A nanobody against a DUF192 domain protein

The target, a DUF192 domain-containing protein from Synechococcales: MNPPISNRLARWGALQACLLTLATAVGADQRAPSEPPQFLPIEAEWCLEPAAITTPPAATPCLQLEVPRTPRQYAWGMMGRPPLGALRGMWFRFEPASPVSFWMHRTLVPLDMVFLRGGRVIAIEASAPPCPRLPCPSYGPAEPADGVVELDGGEAERLGIRLGSAAALRWRGTSGRPDQGLASGSRHLSESQPAGPASTSSPPS

The starting nanobody: QVQLVESGGALVQPGGSLRLSCAASGFTGRIGVMRWYRQAPGKEREWVAGMVVSSGTISYEDSVKGRFTISRDDARNTVYLQMNSLKPEDTAVYYCNVTIDGEYWGQGTQVTVSS

Computed backbone of the complex, before any changes:
Amino acid sequence: MNPPISNRLARWGALQACLLTLATAVGADQRAPSEPPQFLPIEAEWCLEPAAITTPPAATPCLQLEVPRTPRQYAWGMMGRPPLGALRGMWFRFEPASPVSFWMHRTLVPLDMVFLRGGRVIAIEASAPPCPRLPCPSYGPAEPADGVVELDGGEAERLGIRLGSAAALRWRGTSGRPDQGLASGSRHLSESQPAGPASTSSPPS
Amino acid sequence: QVQLVESGGALVQPGGSLRLSCAASGFTGRIGVMRWYRQAPGKEREWVAGMVVSSGTISYEDSVKGRFTISRDDARNTVYLQMNSLKPEDTAVYYCNVTIDGEYWGQGTQVTVSS
């Protein structure tokens, strides 16, 4: 699935690699402009459970979440972004739960990918490394996910986010009403595949 | 080009067993996640089983737990679904789904469990 994605991107990425080599051949006075990163409004939060066992918590921390809403915003994700900072993330929503596929093509820093279903954490890919050049591996849980939260690498561990943790995400204020912009399933643009249609519209990006 | 070829679908009596295979080829890199889906006539496609290769995590949809087993053969880039105690409700086209550098689907294999 499309970006950070998929079989379509593999072909597209090969073309980009060719263009990059041409750019470097021309004497390097000016760097080719990088693709612009996206910065989305913080519209949601995930207030974490207090660390239940060893220390009574001080204030419960809440992650402040950017929320992609359009297919392009899903596809761009965290590409080109500097570190988000403490307690910051991006929340990708999938309705219905879908076979999500995320990758690190054109990301600049390691990210934690926290996969969600039914209000709980079902998988974590910790500190996925940047992938500047195709081919790039993709990550996803064994079961369908209805959400993915990307954090700076190491933040899930630092904050005690673990397999099975409650994921009580909520919209901030009145801006938080869900919209129809949630494409079921996907931020990837599918190329034609021999049969085997996606379970829901576009695959995740 | 990535190709996924499912096989093993057949007509079988209730209570019977089948083993589905999905052979993946035509890629570089590693398969990250292997999944099985199914689609019964007139229904939406539903997830059946999945396996994350790096962690070895396996999960099953509730209605197939204890009856179905996902496994793999890394040397052949093949994922399997062993289906035991088959029921008429298991009648569907079964699809392989893998994550490599993106998400890929096979063409499906028909499983029919006649009552």
């Amino acid at each position: 699935m499309n970006p950070p994605i998929s079989n379509r991107l593999a072909r597209w990425g090969a073309l980009q690699a060719c263009l990059l080599t041409l750019a470097t051949a021309v004497g390097a006075d000016q760097r080719a402009p990088s693709e612009p990163p996206q910065f989305l409004p913080i519209e949601a939060e995930w207030c974490l459970e207090p660390a239940a066992i060893t220390t009574p918590p001080a204030a419960t921390p809440c992650l402040q979440l950017e929320v992609p809403r359009t297919p392009r915003q899903y596809a761009w994700g965290m590409m080109g972004r500097p570190p988000l900072g403490a307690l910051r993330g991006m929340w990708f929503r999938f309705e219905p739960a879908s076979p999500v596929s995320f990758w690190m093509h054109r990301t600049l820093v390691p990210l934690d990918m926290v996969f969600l279903r039914g209000g709980r954490v079902i998988a974590i890919e910790a500190s996925a490394p940047p992938c500047p050049r195709l081919p790039c591996p993709s990550y996803g849980p064994a079961e369908p996910a209805d959400g993915v939260v990307e954090l700076d690498g190491g933040e899930a561990e630092r904050l005690g986010i673990r397999l099975g943790s409650a994921a009580a995400l909520r919209w901030r204020g009145t801006s938080g009403r869900p919209d129809q912009g949630l494409a079921s399933g996907s931020r990837h643009l599918s190329e034609s595949q021999p049969a085997g249609p996606a379970s829901t519209s576009s695959p995740p990006s | 080009q990535v190709q996924l070829v499912e096989s093993g679908g057949a007509l079988v009596q209730p209570g019977g067993s089948l083993r589905l295979s999905c052979a993946a080829s035509g890629f570089t890199g590693r398969i990250g996640v292997m999944r099985w889906y199914r689609q019964a006539p007139g229904k939406e496609r539903e997830w059946v089983a999945g396996m994350v290769v790096s962690s070895g995590t396996i999960s099953y949809e509730d209605s197939v737990k204890g009856r179905f087993t996902i496994s793999r053969d890394d040397a052949r880039n093949t994922v399997y679904l062993q289906m035991n105690s088959l029921k008429p409700e298991d009648t569907a086209v079964y699809y392989c789904n893998v994550t490599i550098d993106g998400e890929y689907w096979g063409q499906g294999t028909q499983v029919t469990v006649s009552s």

The site consists mostly of target loops, around P99 to S101 and S138 to P144. Nanobody R35 lies against target P99 and hydrogen-bonds to the backbone of V100 and P141, while framework W47 covers target A142 to P144. From the nanobody's CDR3, I100 and D101 use their backbone to hydrogen-bond to target S138.

All structures here are predicted, and all verdicts on binding are computed from them rather than measured. Numbering is sequential along each chain, with no antibody scheme. Each mutant is a nanobody built on the best design so far, the current lead.

G102V replaces a CDR3 glycine that grazes target S101 and S138. The change is predicted to hurt binding. Valine only brushes S101, and the pose shifts, although nanobody T99 and E103 gain hydrogen bonds to that serine. A branched, nonpolar side chain may suit this polar spot poorly.

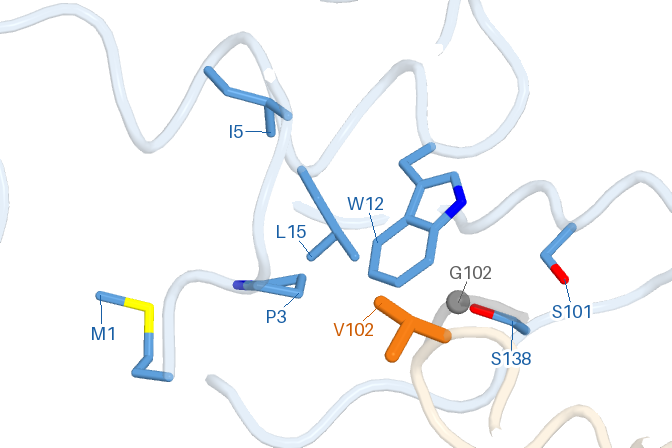
G102V near target S101 and S138, with the old side chain gray, the new one orange and target residues blue. Each close-up shows one of several predicted models, with close polar atoms joined by dashes; the text counts only contacts that most of the models share.

G102N alters the same lightly engaged glycine. Judged against the current lead, its modelled hold on the target is neither firmer nor looser. In a shifted pose, asparagine hydrogen-bonds to target S186 and H188. The position seems to accept a polar group better than valine, but the glycine stays.

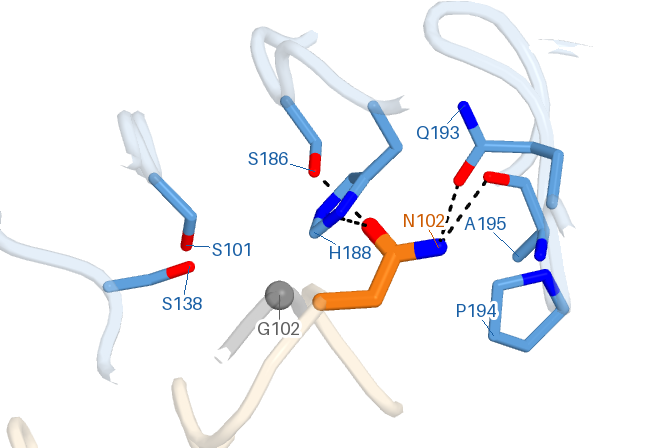
G102N with target S101, S138, S186 and H188.

S54R and S55T together replace CDR2 serines that have no lasting contact with the target. Per the model, the pair probably boosts affinity. The pose shifts and R54 forms a salt bridge with target E125, while T55 remains unengaged. The charge pairing is the likelier cause, though neither mutation is tested alone. Both enter the current lead.

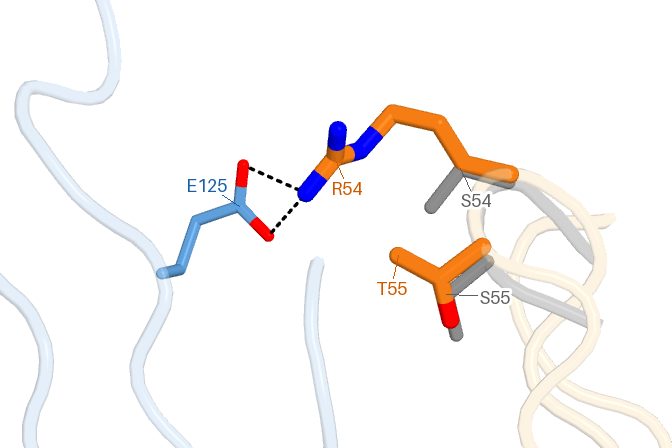
S54R and S55T with target E125.

R35S and I100V alter the CDR1 arginine that spans target P99, V100 and P141, and the isoleucine whose backbone pairs with target S138. The complex is predicted to bind far less tightly than the current lead. No reliable pose emerges. Serine is too short to reproduce arginine's reach, a plausible cause, although I100V may contribute.

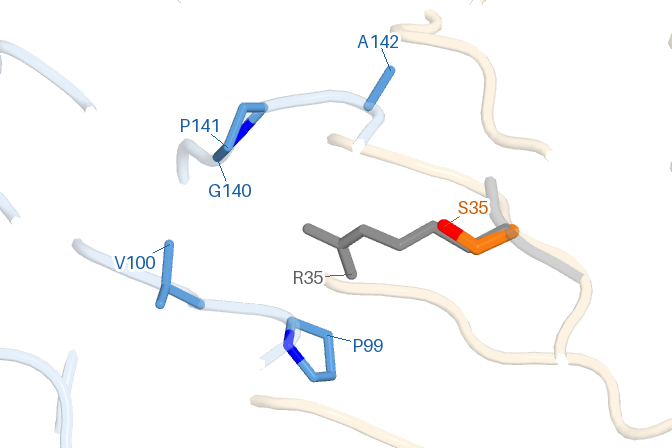
R35S laid onto the earlier design's pose, near target P99, V100 and P141.

G50M changes a CDR2 glycine in faint contact with target A142. It gives a predicted affinity that is severely compromised. The model cannot place this mutant with confidence, which suggests that methionine does not fit where the target loop passes close to the nanobody.

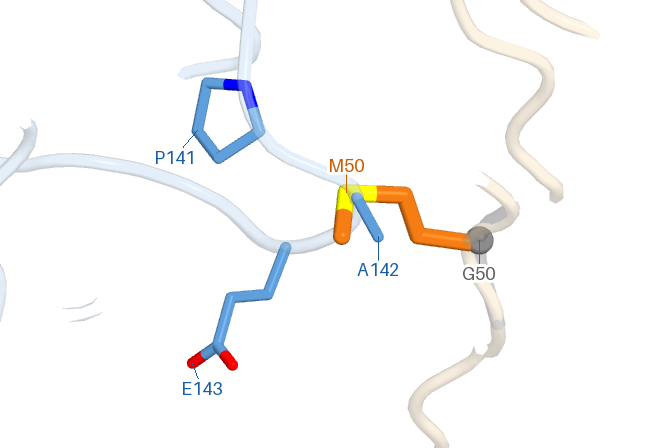
G50M laid onto the earlier design's pose, beside target P141, A142 and E143.

G32A adds a methyl group to a CDR1 glycine that skims target S138. The change is predicted to help binding. Alanine rests against S138, and the pose shifts at the cost of some contacts, including the hydrogen bond from nanobody R35 to target V100 and the backbone pairing of nanobody I100 with S138. The methyl may fill a small gap or steady the loop. A32 is carried forward.

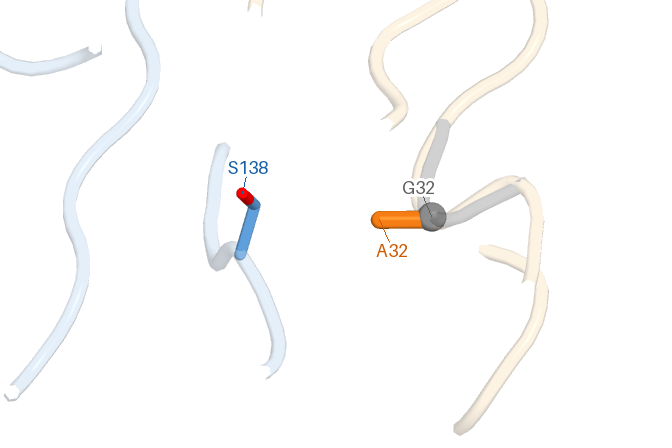
G32A beside target S138, with the old binder laid onto the new pose.

R35P and R54N replace the arginine contacting target P99 and P141 and the arginine paired with target E125. Against the current lead, the predicted hold is much looser. No dependable pose is found. Proline cannot donate hydrogen bonds and asparagine cannot form a salt bridge, so either loss could be responsible.

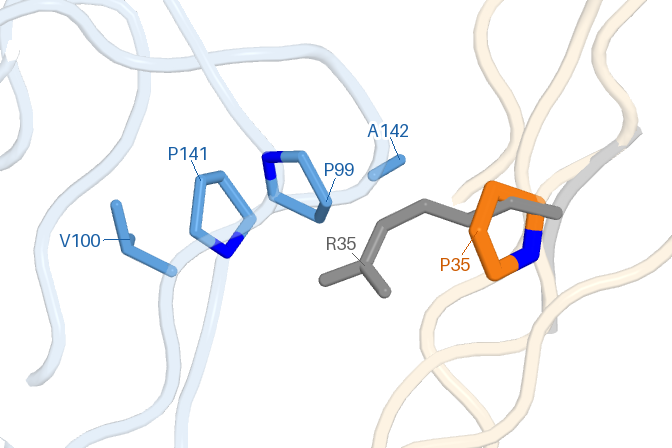
R35P laid onto the earlier design's pose, near target P99, V100 and P141.

G50R puts a long, charged side chain on the glycine that brushes target A142. Per the model, it probably lowers affinity sharply. The placement is again uncertain. Since methionine and arginine fare alike despite their different chemistry, lack of room is the simplest inference.

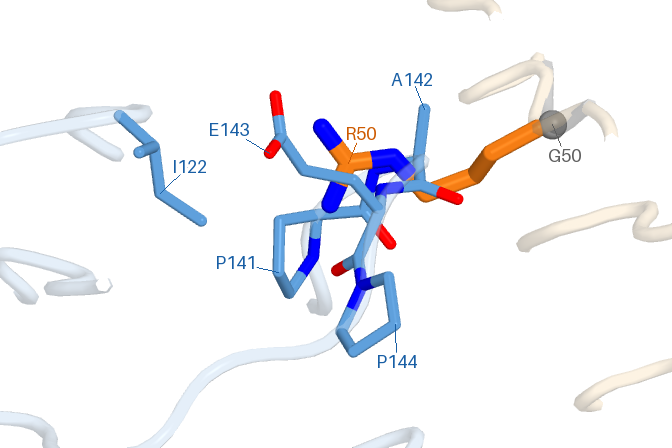
G50R laid onto the earlier design's pose, near target P141 to P144.

M51H changes the next residue, which has only marginal contact with target A142. The complex is expected to bind about as tightly as the current lead. The pose shifts, but histidine is just as marginal, so this side chain probably contributes little to recognition. M51 is retained.

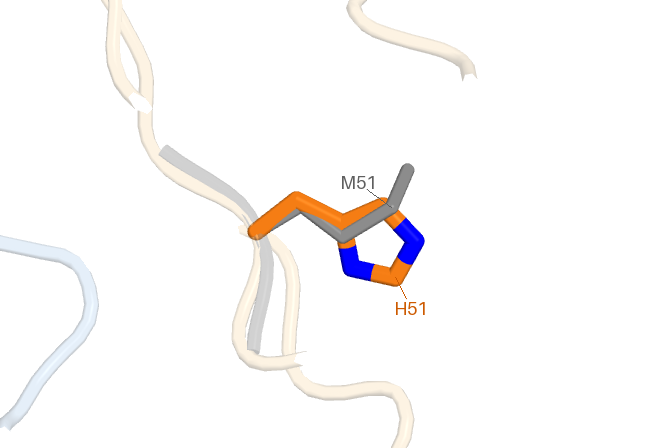
M51H with the old binder laid onto the new pose and no target residue close enough to draw.

T57I replaces a CDR2 threonine that also only grazes target A142. The computed affinity is essentially conserved. Isoleucine makes the same faint contact in a shifted pose, apparently finding no surface against which to bury its extra bulk. The mutation is not kept.

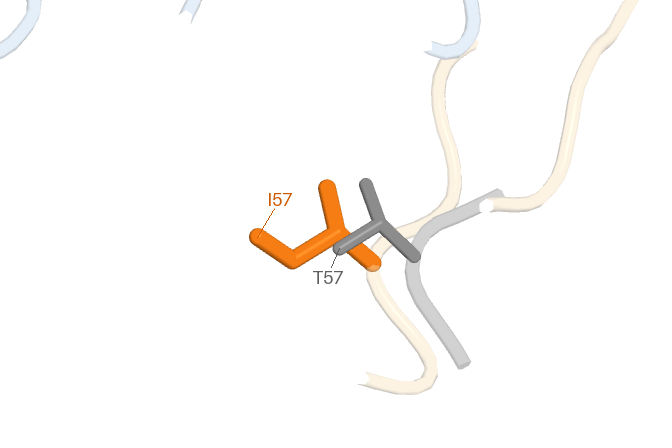
T57I, with no target residue close enough to draw.

D101L removes a CDR3 aspartate that lightly touches target S138 and S190. The change is predicted to hurt binding badly. Leucine settles against target W103 and the pose moves. The contacts do not explain so large a loss, though aspartate may help shape the loop or suit its polar surroundings.

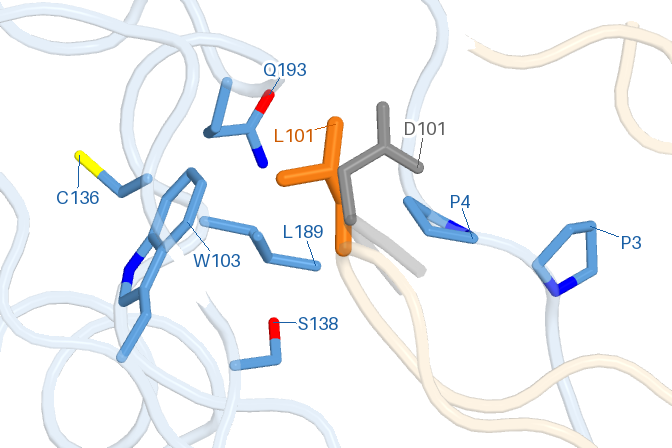
D101L with target W103, C136 and S138.

E103G strips the side chain from a CDR3 glutamate lying against target P99. Judged against the current lead, the modelled hold is firmer. Glycine merely skims target S101 and E191, but the pose adjusts. Nanobody R35 regains its hydrogen bond to target V100, and nanobody T99 hydrogen-bonds to target S101 and again meets S138. Removing bulk and charge may let these neighbors seat better. G103 joins the current lead.

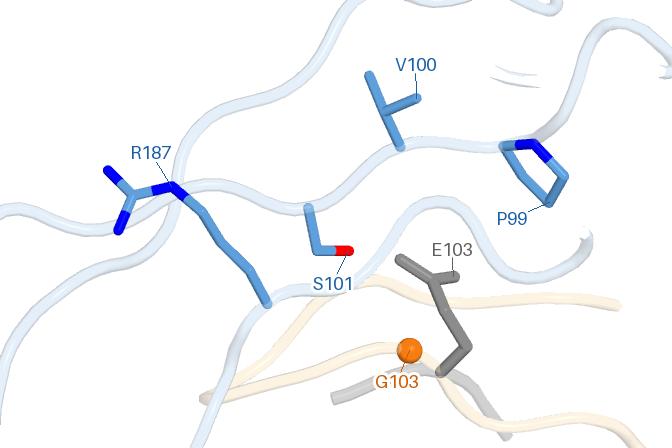
E103G with target P99, V100, S101 and R187.

T57H revisits the threonine at the edge of target A142. Per the model, it probably does not alter affinity. Histidine and nanobody S59 both gain hydrogen bonds to target E143, yet such peripheral bonds may only replace bonds to water. As with isoleucine, the position appears tolerant, and T57 stays.

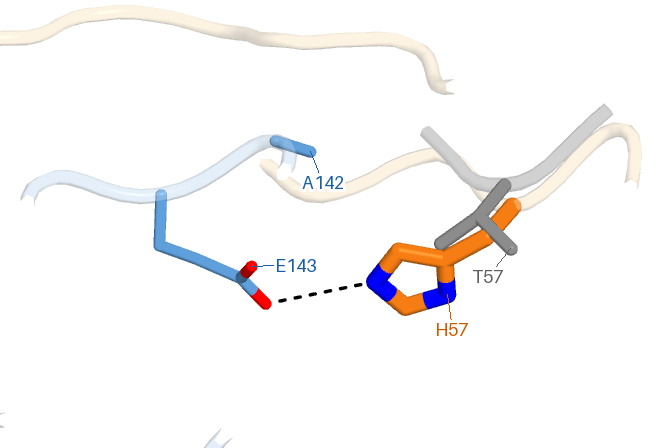
T57H with target A142 and E143.

R35Q and G103S change the arginine bonded to the backbone of target V100 and P141, and the glycine near target S101 and E191. The complex is predicted to bind much less tightly than the current lead. It has no trustworthy pose. Glutamine can donate hydrogen bonds but lacks arginine's length and charge, which may matter here, although the serine's share is unknown.

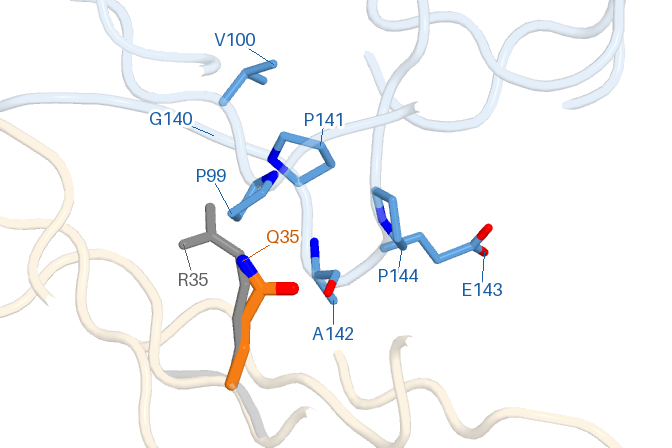
R35Q laid onto the earlier design's pose, near target P99, V100 and P141.

R35P and N97G replace that same arginine and a CDR3 asparagine, both of which lie against target P99. Together they give a predicted affinity that is heavily compromised. The model finds no convincing placement. Support for P99 is probably lost on both sides, and proline may also distort the nanobody's strand.

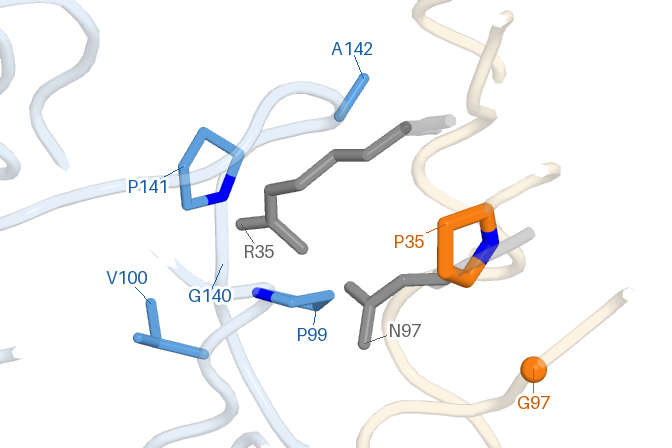
R35P and N97G with target P99, V100 and P141.

The best design carries G32A, S54R, S55T and E103G. It has a confidently modelled interface and is predicted to bind far better than the start.

Its sequence: QVQLVESGGALVQPGGSLRLSCAASGFTGRIAVMRWYRQAPGKEREWVAGMVVRTGTISYEDSVKGRFTISRDDARNTVYLQMNSLKPEDTAVYYCNVTIDGGYWGQGTQVTVSS

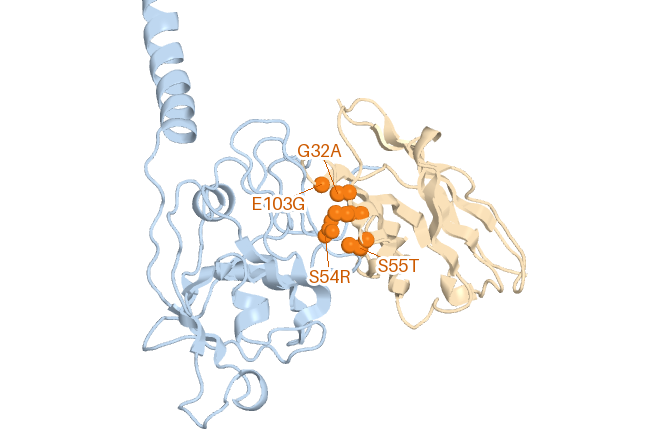
The final complex, with the target pale blue, the nanobody pale orange and side chains that differ from the start as orange spheres.

Against this target, the predictions favor arginine at nanobody position 35, reaching the backbone of target V100 and P141. Every mutant lacking it fares far worse, though each also carries a second mutation. Around it, nanobody Y37, N97 and W105 cradle target P99, while V33, W47 and V52 give the target's G140 to P144 stretch a nonpolar surface. Nanobody T99 and the backbone of D101 engage the target serines S101 and S138, and an arginine at 54 complements target E125.

Elsewhere on the nanobody, the predictions favor small residues: alanine at 32 and glycine at 50 and 103. They argue against bulk at 50, leucine in place of D101 and valine at 102. Positions 51 and 57 tolerate the changes tried, and the added hydrogen bonds from 57 or 102 bring no predicted gain.